The starting design is a nanobody of 126 residues, and its target is a thiol reductase thioredoxin from Mesonia.

Target sequence: MKINNLKSIKFSFLLFFLVNLYTLAQEKNPTADKNHTGLITQEDFRTGSTADWFIKAYDAYKPKKKVLKEIKKPIKKYHIKVFMGTWCPDSRREVPKLLKLLDDVNFKEKNLEIYSMDRSKSTENDYEEGLDIQRVPTIIFFDKNGKEVNRFVEFPQKTLEKDILKIVTEQPYKNVYAE

Starting nanobody: QVQLQESGGGLVMTGGSLRLSCAVSGRTFTNGAFAWFRQAPGKEREFVSGMGSNSGRTYSADSVKDRFTISRDKTKNTVYLQMNSLKPEDTAVYYCAASPIFMLRGYADPDNYDYWGQGTQVTVSS

This is the structural model for those sequences.
Amino acid sequence: MKINNLKSIKFSFLLFFLVNLYTLAQEKNPTADKNHTGLITQEDFRTGSTADWFIKAYDAYKPKKKVLKEIKKPIKKYHIKVFMGTWCPDSRREVPKLLKLLDDVNFKEKNLEIYSMDRSKSTENDYEEGLDIQRVPTIIFFDKNGKEVNRFVEFPQKTLEKDILKIVTEQPYKNVYAE
Amino acid sequence: QVQLQESGGGLVMTGGSLRLSCAVSGRTFTNGAFAWFRQAPGKEREFVSGMGSNSGRTYSADSVKDRFTISRDKTKNTVYLQMNSLKPEDTAVYYCAASPIFMLRGYADPDNYDYWGQGTQVTVSS
């Protein structure tokens, strides 16, 4: 009986030890449900606490197909940087729409970077420095030479796709805060 | 036409210091990136240190991050690599590289840099 009790005690310690390791891992590695800061991808939006509002807004967005057809070729020459806050209602509205639009025109992911900012509009690594990010979302379009061509800020003048069309075809465009 | 020209290489003793310079001409890189890569004989070119052109933020390989510092003088359009506590394994040809736009994804990938210098030899003797 002592041998069986010793084996039972060792099994209970192993199970108790494994449970404690699990709880320590949970504390040391916080869940993906926290609002992100820094570089973020579409997959990150779809797999954490952001998923419900992201997928809903992404799927609900129905951009005009004629406008997307006009965007598809000229947008290819741009690099796009997006500054947003997962806490920000305007970002939650516009960023899923942007990603839907870019998917629909087959925009290459390597030319897109999305930065999640804290409420003070900073990132851990100062990726916003020199770009004058006053509001979120801000979507900046750079040509292949790294020159900023234009930016979308917070909400559209008309619609997201119509504003982007003007930007990528270099038509006169002022975001709602310009001048 | 963009040109990058490295200088400041040479022979230095273990534990010594050296500063490399990279003169950049032909354009300004307002939203771009600069990096130093190195290549030892028989090895692939590897990332050493890099920075965006409009930020003070720098990135360095783990093997050098406490010893090497990249910097830039915008007035002279020159990129530097300050190398301290040099070791024989730092012996390599050092290359300056530039890209028109900084992208965080792939800053250490040489394929993301459009412009390259000719390289400067650094030899660290024991």

Residues are numbered sequentially along each chain, without an antibody numbering scheme. Every structure and binding outcome here is computed, and none is measured.

The nanobody makes most of its contacts through CDR3. Its P100 rests on target N145, I101 on target H79 and F142, M103 on target H79, N111, L112 and E113, and L104 on target L39 and Y127. The backbone of this loop hydrogen-bonds to two target strand residues, K81 through F102 and E113 through L104 and R105. In CDR1, R27 and N31 bond to the target backbone at N145 and G146, while R57 in CDR2 bonds to target N125. This design is the initial running best, and each mutant is built on the running best of the moment.

Against the running best, the M103->Q mutant loses heavily on predicted affinity. Methionine lies across target H79, N111, L112 and E113, whereas with glutamine no reliable pose emerges. The two side chains are similar in length, so the likely problem is a polar amide in a place that suits a nonpolar one.

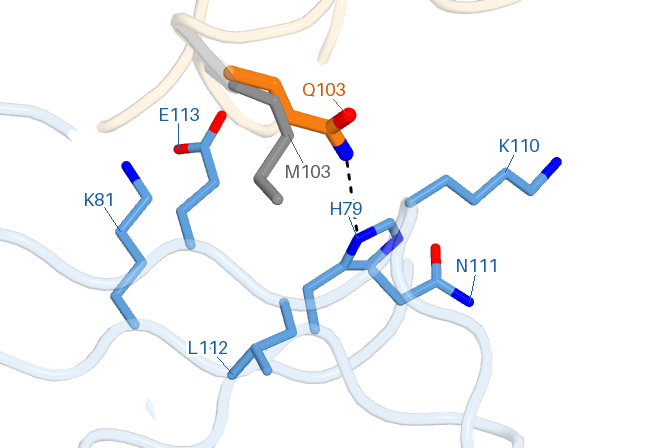
M103->Q beside target H79, K81 and K110 to E113, with the old side chain gray, the new one orange and target residues blue. Here and below, any dashes link polar atoms that lie close in one sampled model; the text counts only contacts that most of the models share.

Following N31->Y + S55->A, the target is expected to be bound far worse than by the running best. N31 touches target F142 and bonds to the backbone of G146, while S55 only grazes target D126 and E129. The mutant cannot be placed with confidence. Losing the asparagine's bond is a plausible cause, but the edits cannot be separated.

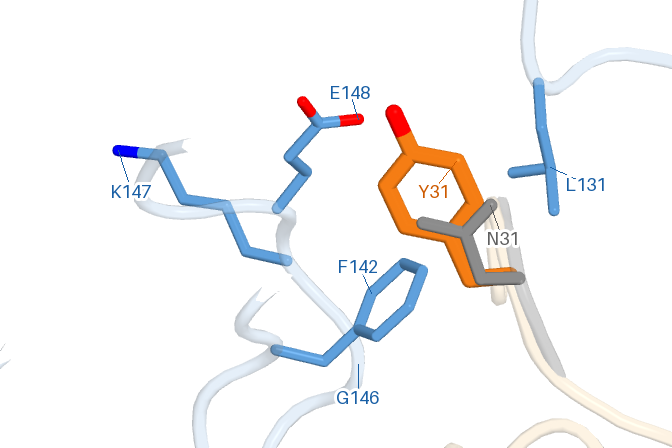
N31->Y near target F142, G146 and E148, with the mutant laid onto the earlier pose.

Per the model, L104->A probably enhances recognition of the target greatly. Alanine gives up leucine's contact with target L39 but keeps Y127 and the backbone bond to E113. New hydrogen bonds appear elsewhere, from binder S55 to target E129 and from binder R57 and R105 to the target backbone at E124 and L112. A smaller side chain may let the whole nanobody settle closer. This mutant becomes the running best.

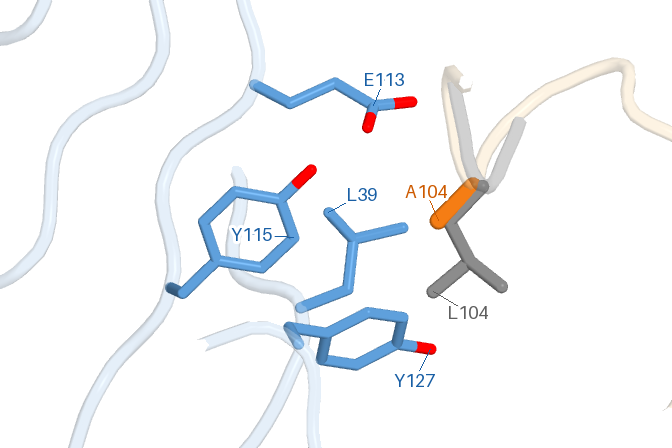
L104->A with target L39, E113, Y115 and Y127.

The edit under evaluation is M103->Y, and the result is a looser predicted binder than the running best. Tyrosine keeps only target H79 among methionine's partners. Binder R105 gains a salt bridge to target E109, and binder N112 a bond to target K110, but the CDR2 bonds to target E124 and E129 go, as does the contact of binder I101 with target F142. A rigid ring seems to fit less well than a flexible chain.

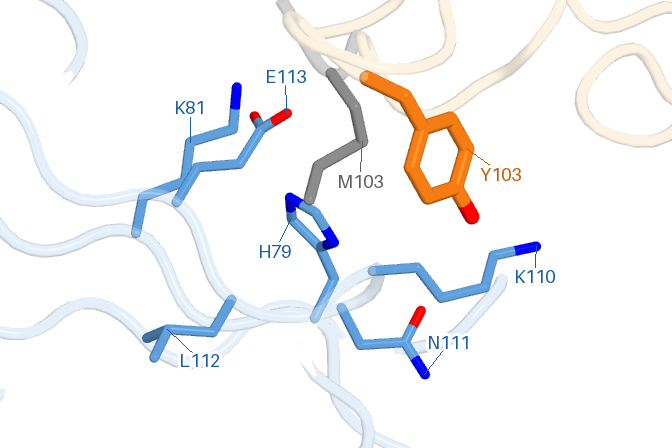
M103->Y with target H79, K81 and K110 to E113.

The I101->D mutant loses much of its predicted affinity. Isoleucine sits against the rings of target H79 and F142, and aspartate yields no dependable pose. Burying a charge there would mean stripping away its water, probably with little in return.

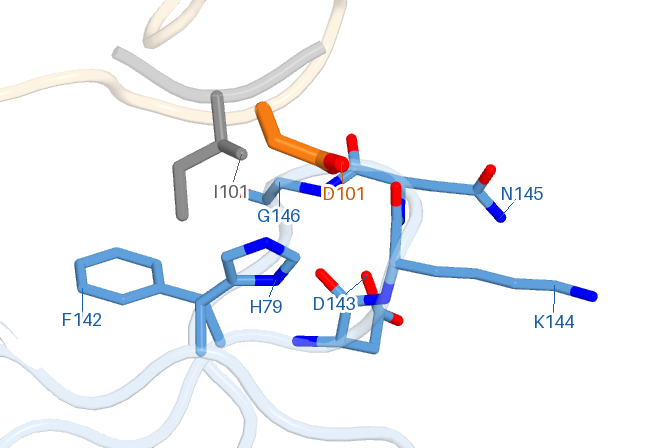
I101->D near target H79 and F142 to G146, with the mutant laid onto the earlier pose.

Following A104->G, modelled binding is sharply reduced. Alanine touches target Y127 and bonds to E113 through its backbone, while glycine leaves the pose uncertain. Smaller is evidently not always better: removing the methyl group may both cost a contact and loosen the loop.

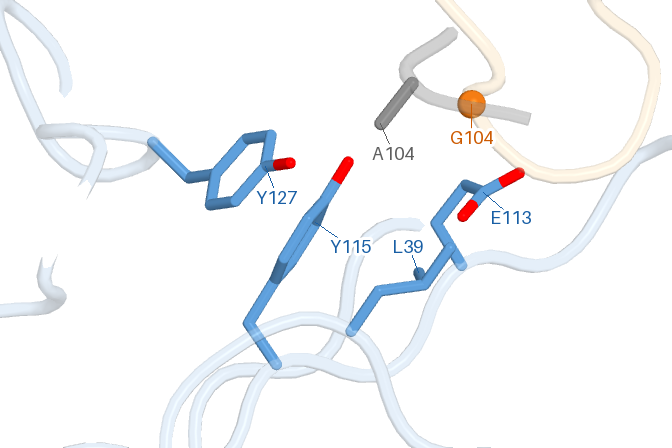
A104->G with target L39, E113, Y115 and Y127.

Against the running best, M103->Y + A104->P loses by a wide margin on predicted affinity. No trustworthy pose shows what becomes of the contacts around target H79, E113 and Y127. The tyrosine alone costs less, so proline appears to add harm, perhaps because it constrains the backbone and has no amide hydrogen to donate.

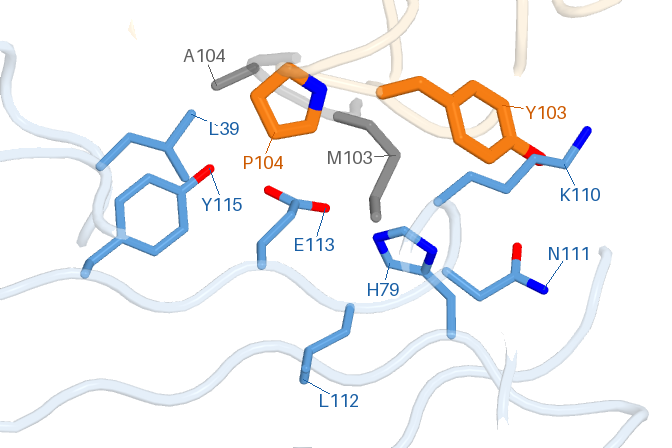
M103->Y + A104->P with target L39, H79, K110 to E113 and Y115.

With I101->V + R105->D, the target is expected to be held far more weakly, and the nanobody adopts a different pose. Valine has no stable contact, where isoleucine had target H79 and F142. Arginine's bonds to target E109, L112 and E113 give way to a salt bridge between aspartate and target K110. Notice that a new salt bridge need not make up for a lost arrangement, though neither edit can be blamed individually.

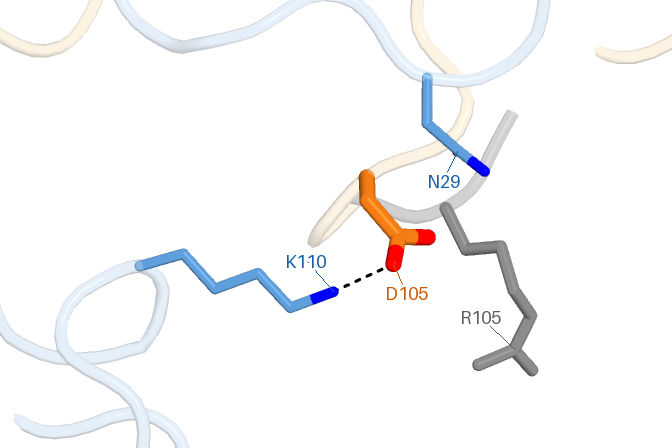
R105->D with target N29 and K110, the old binder laid onto the new pose.

Per the model, N54->L + S55->K probably impairs recognition. Position 54 of the binder only brushes the target either way. Lysine at 55 leans on target E129 but loses the hydrogen bond that serine makes to it. That loss may explain the result, since opposite charges do not guarantee good geometry, but the leucine could also contribute.

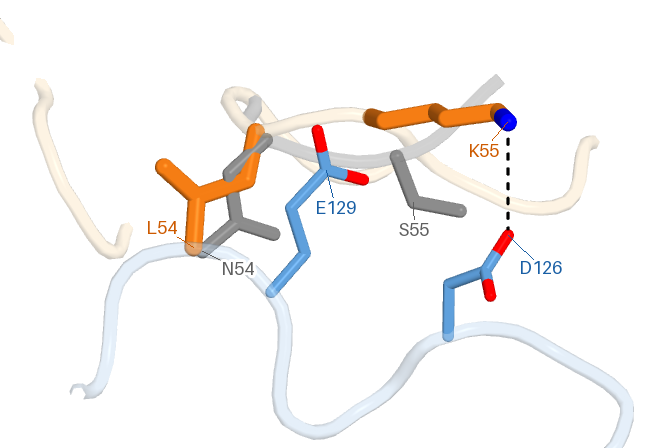
N54->L + S55->K with target D126 and E129, the old binder laid onto the new pose.

For M103->F, the prediction is a much looser binder than the running best. Methionine's contacts with target H79, N111 and E113 are replaced by no credible pose. Phenylalanine is nonpolar, so hydrophobicity alone seems insufficient here, and shape and flexibility probably matter too.

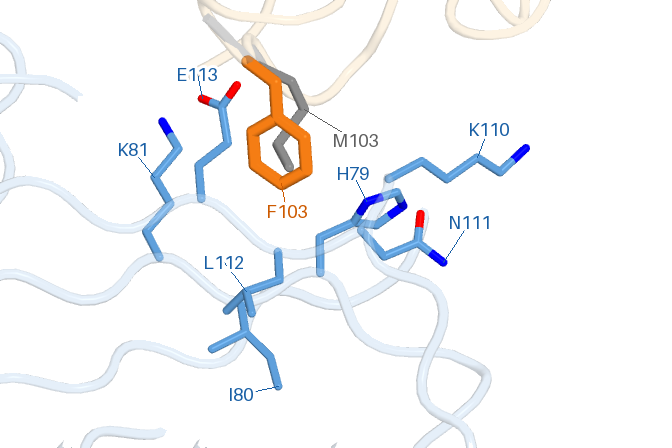
M103->F with target H79 to K81 and K110 to E113.

The F102->Y mutant loses predicted affinity. Its backbone still bonds to target K81, but the ring no longer rests on target Y127, and binder R57 loses its bond to target E124. The added hydroxyl may be awkward to accommodate.

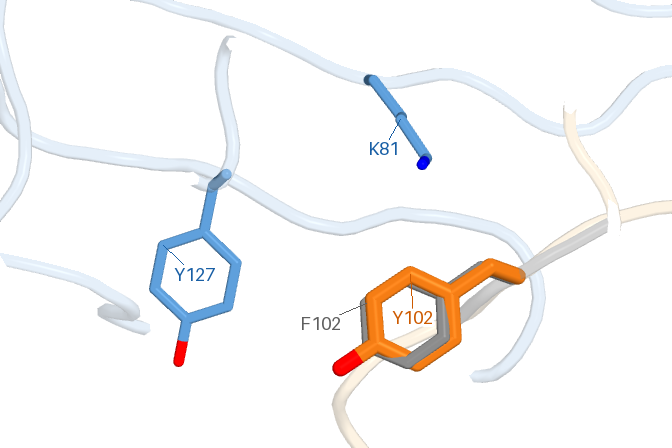
F102->Y with target K81 and Y127.

Following I101->V, computed binding is greatly reduced. Valine still touches target H79 but no longer F142, and binder S55 loses its bond to target E129. Being one carbon shorter, it seems unable to fill the space. This edit alone could account for the large loss seen when it accompanies R105->D.

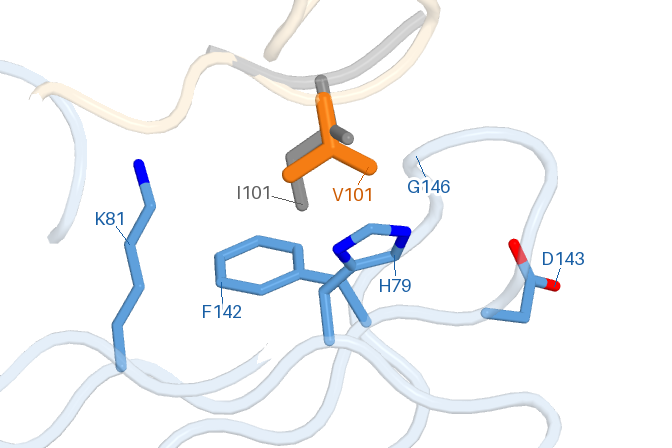
I101->V with target H79, K81, F142, D143 and G146.

Against the running best, R57->Y + P100->L wins on predicted affinity. Tyrosine gives up arginine's bond to the backbone of target E124, but both lies against and hydrogen-bonds to target N125. Leucine touches target N145, as proline does. Either a better match to N125 or a less constrained CDR3 could be responsible, and both edits pass into the new running best.

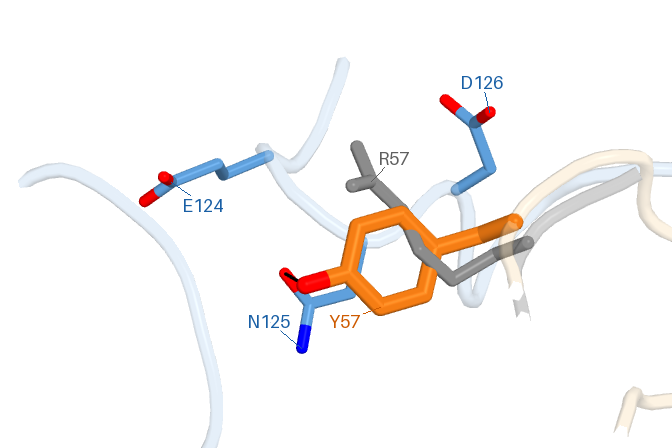
R57->Y with target E124, N125 and D126.

Following G52->P, the target is expected to be bound better than by the running best. Neither residue makes a lasting contact with it, but nearby binder N54 gains a hydrogen bond to the backbone of target E129. Proline may act indirectly, holding CDR2 in a useful shape. The edit is carried forward.

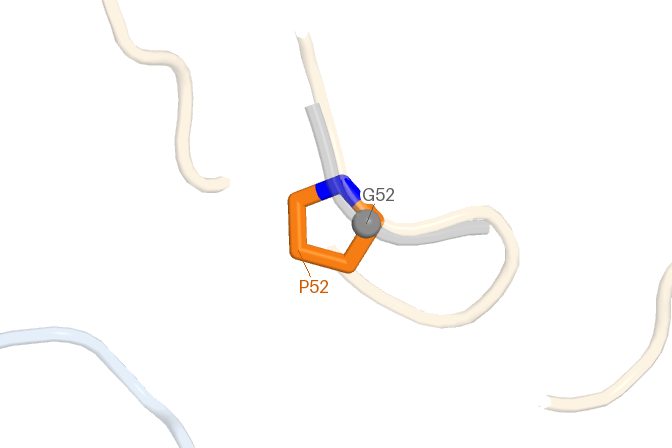
G52->P, with no target residue close enough to be drawn.

Per the model, I101->V + R105->S probably impairs recognition severely. In the running best, I101 touches target H79, K144 and G146, and R105 bonds to target E109, L112 and E113. The pose shifts, and neither replacement keeps a stable contact. Since valine is already costly by itself in an earlier design, the serine's share is unknown.

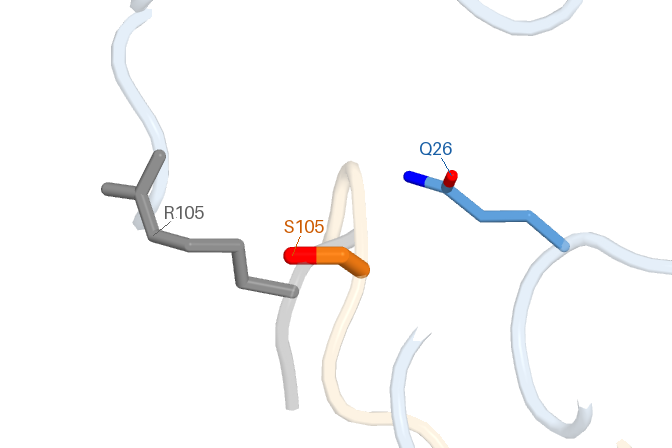
R105->S with target Q26, the old binder laid onto the new pose.

L100->M + A104->N gives a much looser predicted binder than the running best. Methionine keeps the contact with target N145. Asparagine retains target Y127 and E113, reaches L39 and bonds to Y115. Elsewhere, binder I101 regains target F142 and binder R105 forms a salt bridge with target E109, but R105 loses target L112 and binder F102 loses target Y127. Extra bulk at 104 may displace its neighbours, although the methionine cannot be ruled out.

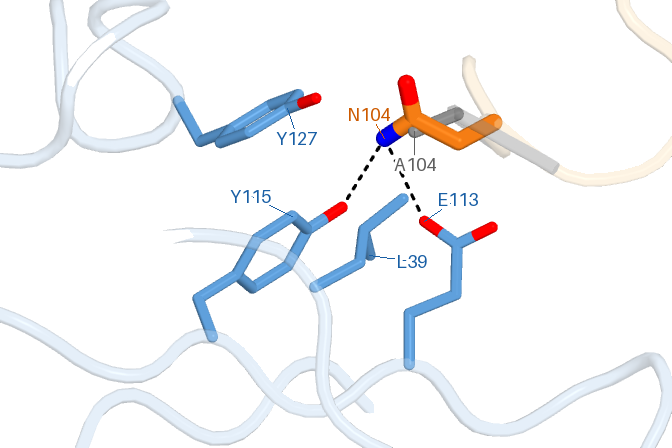
A104->N with target L39, E113, Y115 and Y127.

The A104->K mutant suffers a large drop in predicted affinity. Lysine keeps target Y127 and the backbone bond to E113 and adds L39, so the contacts alone do not explain the drop. Leucine and asparagine also reach L39, which suggests that side chains this large crowd the site.

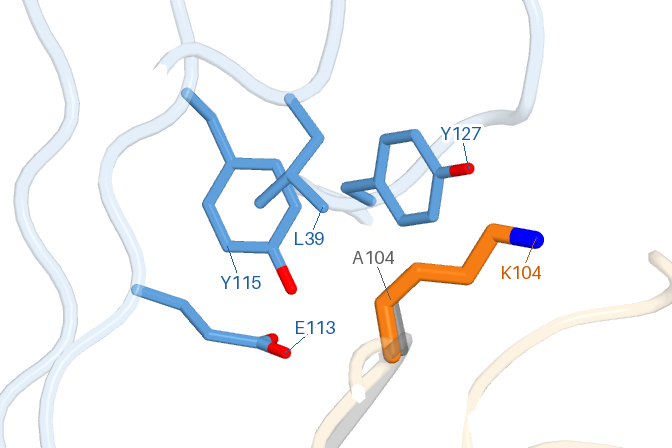
A104->K with target L39, E113, Y115 and Y127.

Following F102->W, predicted binding is essentially unaltered, and the running best stands. Tryptophan keeps the backbone bond to target K81 and loses the contact with target Y127. Tyrosine loses that contact too, so it is probably not decisive, and why the two rings fare differently is unclear.

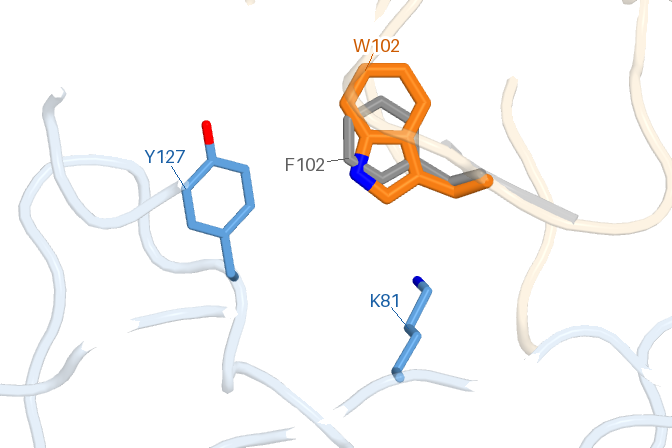
F102->W with target K81 and Y127.

The best design overall carries G52->P + R57->Y + P100->L + L104->A. It is predicted to bind far better than the starting nanobody, with a confidently modelled interface.

Final nanobody: QVQLQESGGGLVMTGGSLRLSCAVSGRTFTNGAFAWFRQAPGKEREFVSGMPSNSGYTYSADSVKDRFTISRDKTKNTVYLQMNSLKPEDTAVYYCAASLIFMARGYADPDNYDYWGQGTQVTVSS

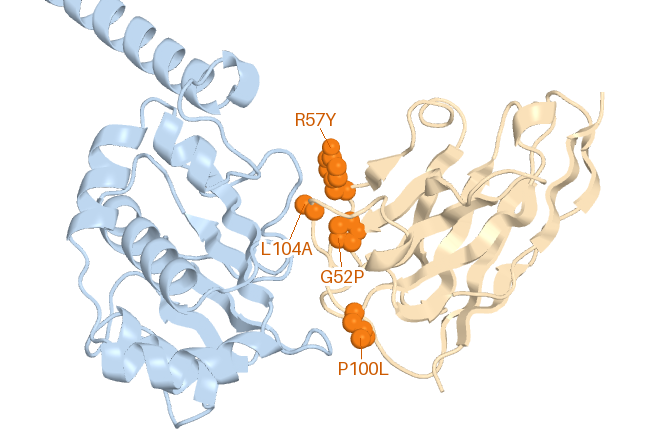
The final complex, with the target pale blue, the binder pale orange and side chains that differ from the start as orange spheres.

For this target, the predictions favor an interface carried by binder positions 101 to 105, whose backbone bonds to target K81 and E113. They favor isoleucine at 101 and flexible, nonpolar methionine at 103, both against target H79, with phenylalanine or tryptophan between them. Position 104, beside target Y127, does best with just a methyl group. Arginine at 105 bonds to the target backbone at E109 and L112 and seems worth keeping, though it is never changed alone.

Around this core, the predictions favor proline at binder position 52, and tyrosine at 57 together with leucine at 100, facing target N125 and N145. Small hydrogen-bonding residues appear to suit 54 and 55, by target E129, and 31, by target G146, though that evidence comes from paired edits. They argue against a shorter or charged residue at 101, tyrosine at 102, an amide or aromatic ring at 103, and glycine, proline or a bulky side chain at 104.